Engineer: The target is a DUF3168 domain-containing protein: MANANDWATDLENTVTALVKAKTLTQLKKTYPKIAITNEGENSGQAVFPTVYIHLLSPAEQGQTLDGQTINALLATFQVDVTTNTSKSDCRKVMAVITDTFKKMRFQGNAIPEFSISNKVHKSTARFRRMIAANDRLM

The starting binder is a nanobody: QVQLVESGGGLVQPGGSLRLSCVDSRSTSSYVLENWYRQAPGKERELVAALSKNGFTFYADSVKGRFTISRDNAKNTVYLQMRDLKPEDTAVYYCNLISSSGKAEDPWGQGTQVTVSS

Co-folded model of the target and the binder:
Amino acid sequence: MANANDWATDLENTVTALVKAKTLTQLKKTYPKIAITNEGENSGQAVFPTVYIHLLSPAEQGQTLDGQTINALLATFQVDVTTNTSKSDCRKVMAVITDTFKKMRFQGNAIPEFSISNKVHKSTARFRRMIAANDRLM
Amino acid sequence: QVQLVESGGGLVQPGGSLRLSCVDSRSTSSYVLENWYRQAPGKERELVAALSKNGFTFYADSVKGRFTISRDNAKNTVYLQMRDLKPEDTAVYYCNLISSSGKAEDPWGQGTQVTVSS
């Protein structure tokens, strides 16, 4: 129902905005054109570096009678960092993002995935945490 | 152009309280997080508190339990209630609105000075 989708959308927007609030000033010192976003398409213009954050389908935790009540969710965020310069820049940006998610009490993968396609370097990591309604993301 | 206006700063003794206000005159729905930052002389700006439209909050460890962020939708105003103020809280305080969009940095308010000294 719309309540579960609205909650997930709100959580994704909030985590994305909080990551921006904690990191953009630092990252723009080195990467003035960096974008951090949860809008998932290449919107016609490639911006580099880009940090794409999106919520994967959360696994429900707790009981629901009709699918409308959610007590807590295991939330998994996927983060893709893309650069058009180097693998090193991709890793440096991902390291800042990873530290930020850990400070928000997310557990991350041990090793981010890495790939190259069409001179674009991409790193992908996943971060997960149990989140209750109205949770403080401290 | 839309502007953020901070107010409520001042000189206060240690242990005192202040409530900062930020009037948000922006009309765009793209903002999802309302923040308070502070900057002490010679230091980097740091995030102090954040409030999402859904009630998610964040507080820096240094202010946790002493500061409360809130919003009055009728007044289009974000508050930072500061209690048990300490000299290390002395800084210029800024409010800021953040969107999930990555295309442009969100604008800063003008700031309000908070000075904690005896």

Where do they meet?

Analyst: Mostly along a helical stretch of the target. Numbering is sequential along each chain, with no antibody scheme. Binder Leu33, Phe58 and Ile98 cover target Ala17 and Leu18, while framework Tyr37 and Leu47 rest on target Ala21. The CDR3 backbone hydrogen-bonds to target Lys20, and binder Glu44 pairs with target Lys29. Nothing here is measured in a lab: both the structures and the verdict on each mutation are computed.

Engineer: What does Phe58Trp do in CDR2?

Analyst: It ranks higher than the start and becomes the best design so far. Phenylalanine touches target Leu18 and Lys22. Tryptophan keeps Lys22, while binder Phe56 takes up Leu18 and leaves target Leu11. Binder Ser52 loses target Thr14, and a backbone hydrogen bond between binder Thr57 and target Leu137 disappears. The larger ring may suit the aliphatic stem of Lys22, but the contacts alone don't explain the gain.

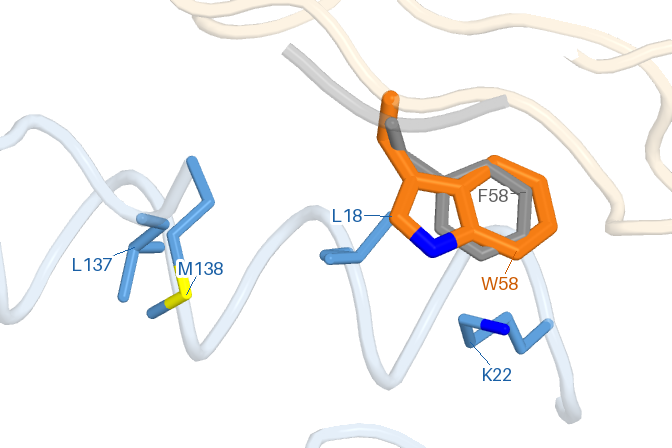
Phe58Trp with target Leu18, Lys22, Leu137 and Met138, showing the old side chain in gray, the new in orange and target residues in blue. Throughout, dashed lines are the polar contacts of just the one model drawn; the text counts only contacts that most of the models share.

Engineer: Keeping Trp58, what about Ile98Glu in CDR3?

Analyst: That is a large predicted loss. Isoleucine lies against target Ala17 and Lys20, and with glutamate the binder has no reliable placement. Despite the nearby lysine, burying a charge against alanine is probably costly.

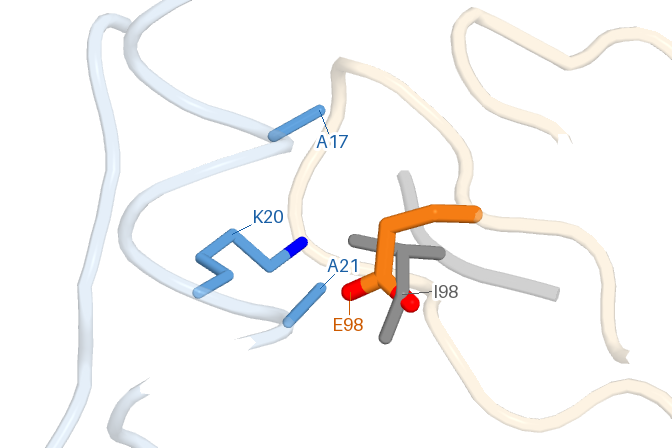
Ile98Glu beside target Ala17, Lys20 and Ala21.

Engineer: And Asn35Trp in CDR1?

Analyst: It scores far below the best design so far. Asparagine only grazes target Ala21, and tryptophan leaves the complex uncertain. A light contact need not mean spare room, and the bulky ring may not fit.

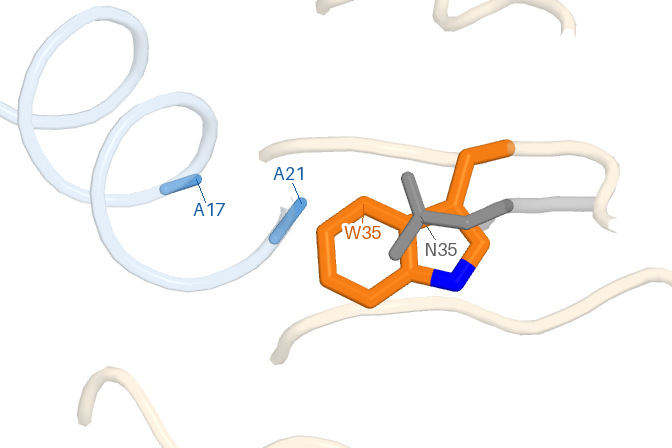
Asn35Trp near target Ala17 and Ala21.

Engineer: How do Asn54Gln, Ile98Trp, Ser100Leu and Gly102Trp fare together?

Analyst: The calculation strongly disfavors them. Beforehand, Asn54 in CDR2 hydrogen-bonds to target Asp10. In CDR3, Ile98 meets target Ala17 and Lys20, Ser100 meets target Thr16, and Gly102 skims the target strand at Ala35 to Thr37. Afterward, no dependable arrangement emerges. Three larger side chains could crowd CDR3, but no single mutation can be blamed.

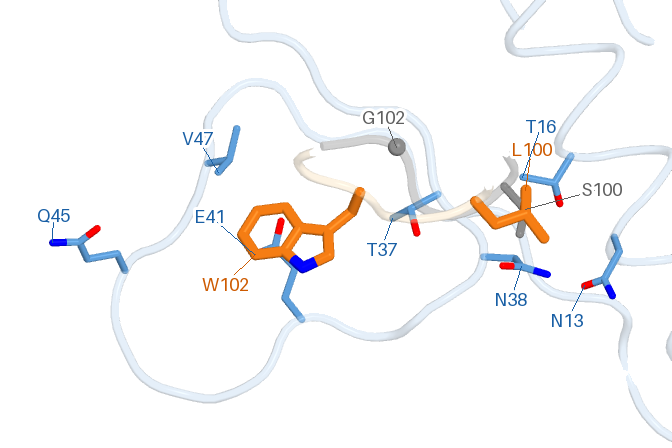
Ser100Leu and Gly102Trp with target Asn13, Thr16, Thr37, Asn38 and nearby residues.

Engineer: What happens with Leu33Ser in CDR1?

Analyst: The design ranks far lower. Leucine covers target Ala17 and Leu18, whereas the serine version cannot be placed with confidence. A short polar side chain presumably leaves that hydrophobic patch poorly covered.

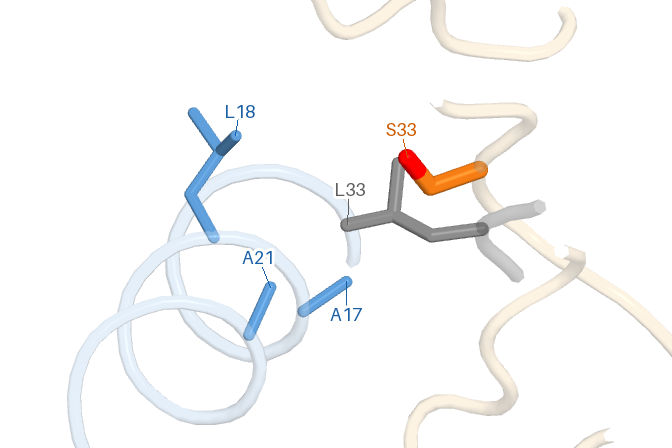
Leu33Ser facing target Ala17, Leu18 and Ala21.

Engineer: And next door, Val32Ile?

Analyst: It ranks about level, so valine stays. Isoleucine keeps target Asn13 and also reaches Ala17, while binder Leu47 and Lys64 pick up target Lys22 and Met138, respectively. Extra contacts don't necessarily bring a predicted gain.

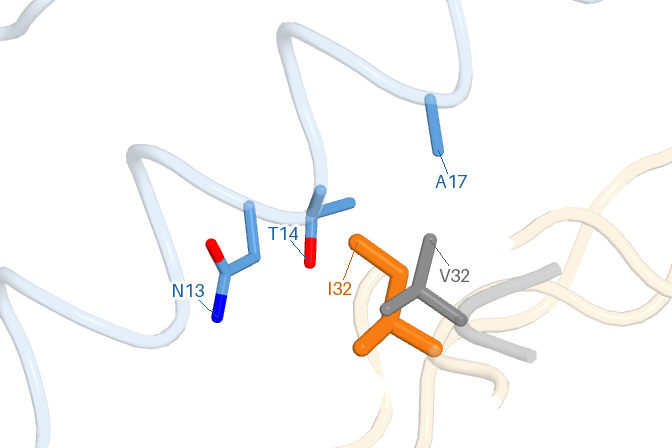
Val32Ile alongside target Asn13, Thr14 and Ala17.

Engineer: What about combining Trp58Arg, Ser99Asn, Gly102Val and Lys103Glu?

Analyst: That is expected to be a much weaker binder. Before the change, Trp58 leans on target Lys22, the Ser99 backbone bonds to target Lys20, and Gly102 and Lys103 only brush the target. The mutant has no trustworthy pose. Arginine may be repelled by Lys22, though the CDR3 mutations could matter as much.

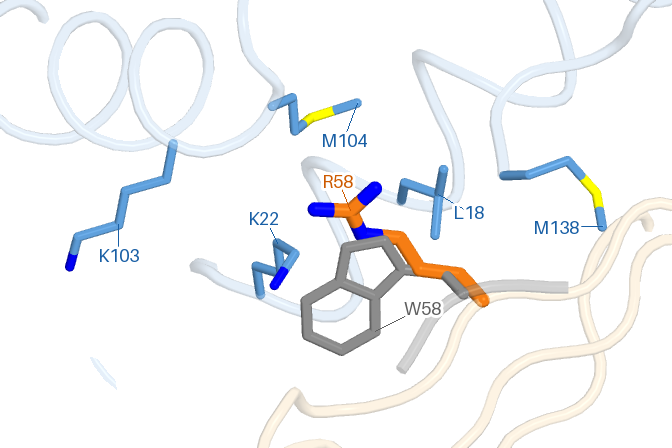
Trp58Arg among target residues Leu18, Lys22, Lys103, Met104 and Met138.

Engineer: How does Asn54Ile do alone?

Analyst: It scores about the same and isn't kept. The hydrogen bond to target Asp10 gives way to simple packing. Binder Ser52 regains target Thr14, and Phe56 trades target Leu18 for Leu11 and Asp135. The bond appears dispensable, or else the repacking makes up for it.

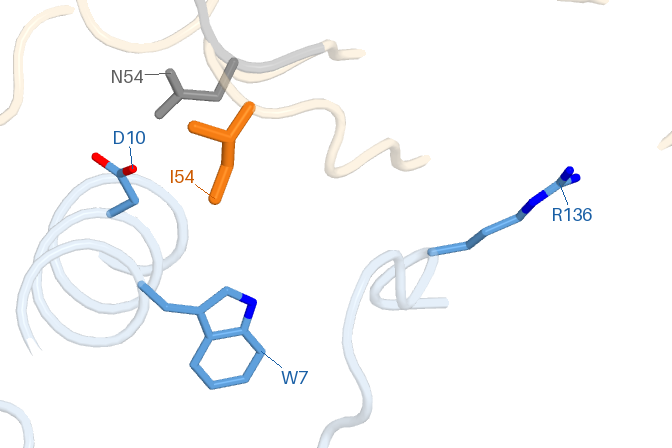
Asn54Ile with target Trp7, Asp10 and Arg136.

Engineer: Back in CDR3, what does Ser100Pro do?

Analyst: It is a predicted gain and is carried forward with Trp58. Serine touches only target Thr16. Proline fits against target Asn13, Thr16 and Asn38, and its backbone hydrogen-bonds to that of Asn38. The ring adds compact nonpolar surface and may hold the loop in a shape suited to backbone pairing.

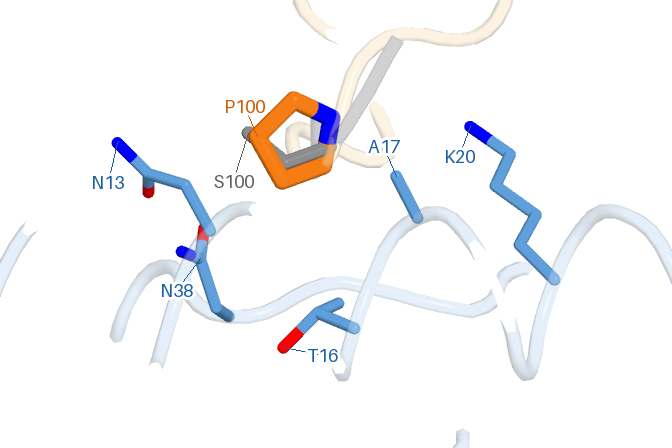
Ser100Pro amid target Asn13, Thr16, Ala17, Lys20 and Asn38.

Engineer: On that design, what about Thr28Ser, Asn54Ser, Gly102Ala and Ala104Val?

Analyst: The set scores above it, so all four join the best design so far. Ser54 preserves the hydrogen bond to target Asp10. Ala102 keeps the backbone bond that glycine now makes to target Thr37 and adds packing there. Binder positions 28 and 104 have no consistent target contact before or after. The new methyl at 102 is a plausible contributor, but no design isolates it.

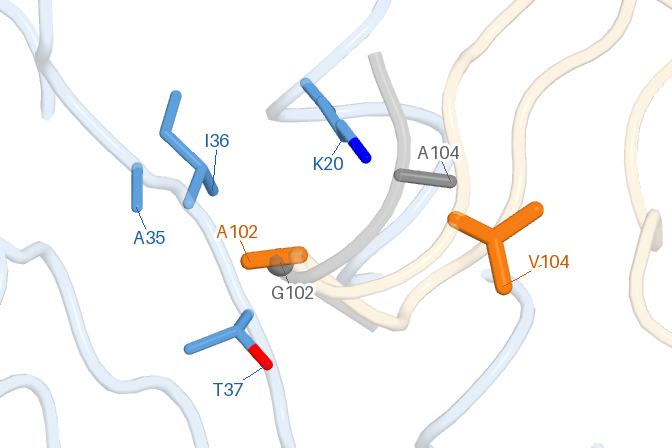
Gly102Ala and Ala104Val with target Lys20, Ala35, Ile36 and Thr37.

Engineer: What does Val32Thr change in CDR1?

Analyst: The ranking is essentially unchanged, and valine remains. Threonine retains target Asn13 and adds Ala17, while binder Glu44 loses its packing against target Lys29. Position 32 seems to accept beta-branched side chains whether polar or not.

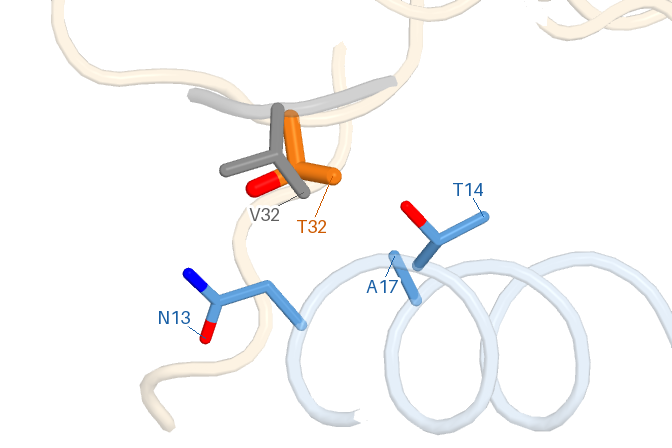
Val32Thr next to target Asn13, Thr14 and Ala17.

Engineer: And Asn35Tyr, Ser54Glu, Ile98Asn and Asp106Ala together?

Analyst: They rank far below the best design so far, and the binder shifts position. Tyr35 presses on target Ala21, which asparagine hardly reaches. Glu54 touches target Asp10 without serine's hydrogen bond, bringing like charges together. Asn98 keeps target Ala17 but loses Lys20 and Ala21, and Ala106 gives up aspartate's salt bridge to Lys20. Binder Ser101 also loses its bonds to target Lys20 and Glu39, although the Ala102 backbone gains one to Lys20. Disruption around that lysine is a likely cause, but the four effects can't be separated.

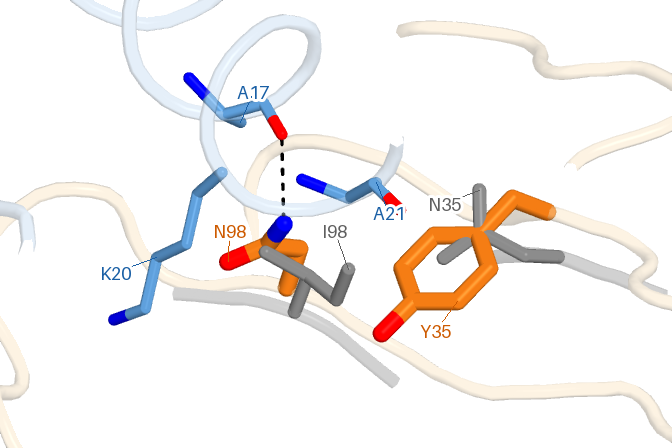
Ile98Asn and Asn35Tyr beside target Ala17, Lys20 and Ala21.

Engineer: What about Gly55Ala in CDR2?

Analyst: The calculation has no real preference, so glycine stays. Its faint contact with target Arg136 is absent with alanine. Binder Phe56 exchanges target Leu18 and Leu137 for Asp135, and binder Lys103 reaches target Ser43. This edge of the interface seems to tolerate some rearrangement.

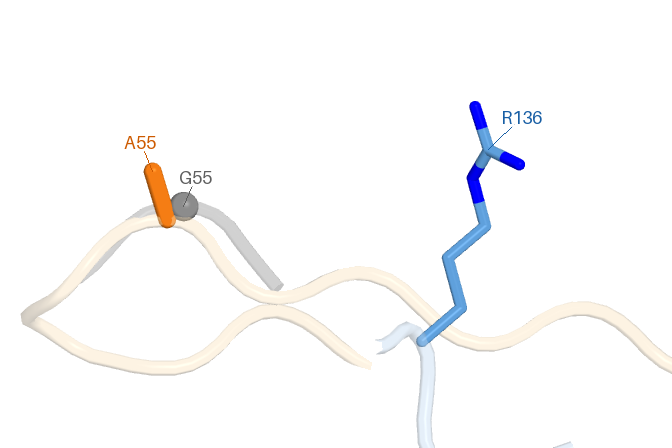
Gly55Ala near target Arg136.

Engineer: How does Ala102Pro fare in CDR3?

Analyst: It brings a large predicted loss. Proline still touches target Thr37, but alanine's backbone hydrogen bond to it is gone, and a new contact between binder Lys64 and target Met138 doesn't compensate. Proline has no backbone NH to donate and restricts the chain, which probably explains why a residue favored at 100 is disfavored here.

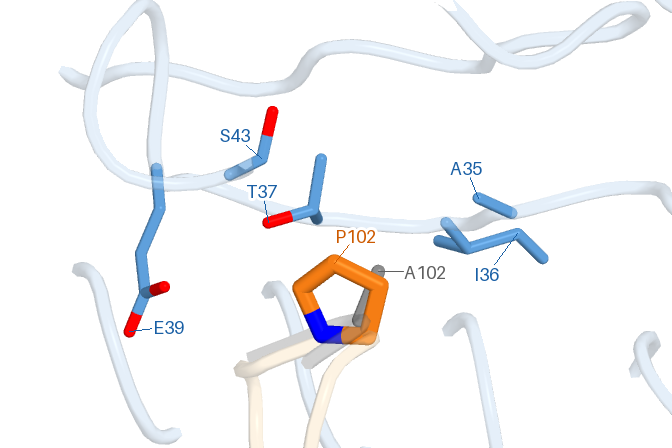
Ala102Pro with target Ala35, Ile36, Thr37, Glu39 and Ser43.

Engineer: And Ala50Ser in CDR2?

Analyst: It scores on a par with the best design so far and isn't adopted. Either residue only just reaches target Leu18. Binder Trp58, which by now also touches Leu18, loses that contact at no evident cost.

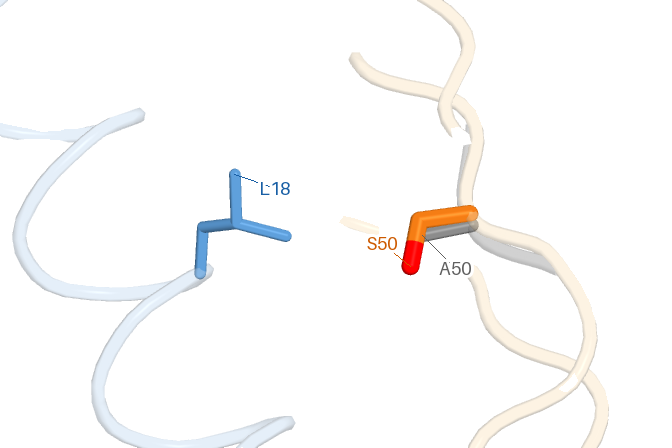
Ala50Ser beside target Leu18.

Engineer: Which design ranks highest overall?

Analyst: The one carrying Thr28Ser, Asn54Ser, Phe58Trp, Ser100Pro, Gly102Ala and Ala104Val. It ranks far above the start, although confidence in its predicted interface is only moderate. Its sequence is: QVQLVESGGGLVQPGGSLRLSCVDSRSSSSYVLENWYRQAPGKERELVAALSKSGFTWYADSVKGRFTISRDNAKNTVYLQMRDLKPEDTAVYYCNLISPSAKVEDPWGQGTQVTVSS

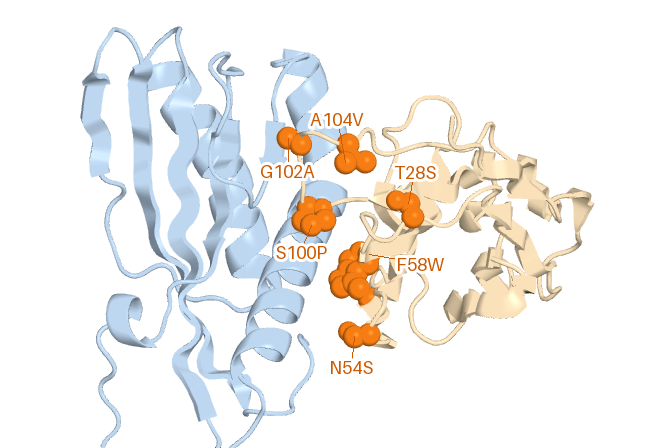
The final complex, with the target in pale blue, the binder in pale orange and side chains that differ from the start as orange spheres.

Engineer: So what does this target want from a binder?

Analyst: The predictions favor hydrophobic cover over target Ala17, Leu18 and Ala21. Binder Leu33 and Ile98 supply much of it, and a single polar or charged replacement at either is a large predicted loss. Framework Tyr37 and Leu47 complete that cover, and tryptophan is preferred to phenylalanine at 58, against target Lys22.

In CDR3, they favor backbone bonding to target Thr37 and Asn38, with proline at 100 and a small residue with a free NH at 102. Target Lys20 is held by the backbone of binder Ser99 and Ser101 and by a salt bridge from Asp106, though that bridge's own worth is never isolated. Binder positions 32, 50, 54 and 55 accept modest changes.

The calculations argue against serine at 33, glutamate at 98, tryptophan at 35 and proline at 102. Bulkier CDR3 residues, arginine at 58 and glutamate at 54 are also suspect, but that evidence comes only from combined mutations.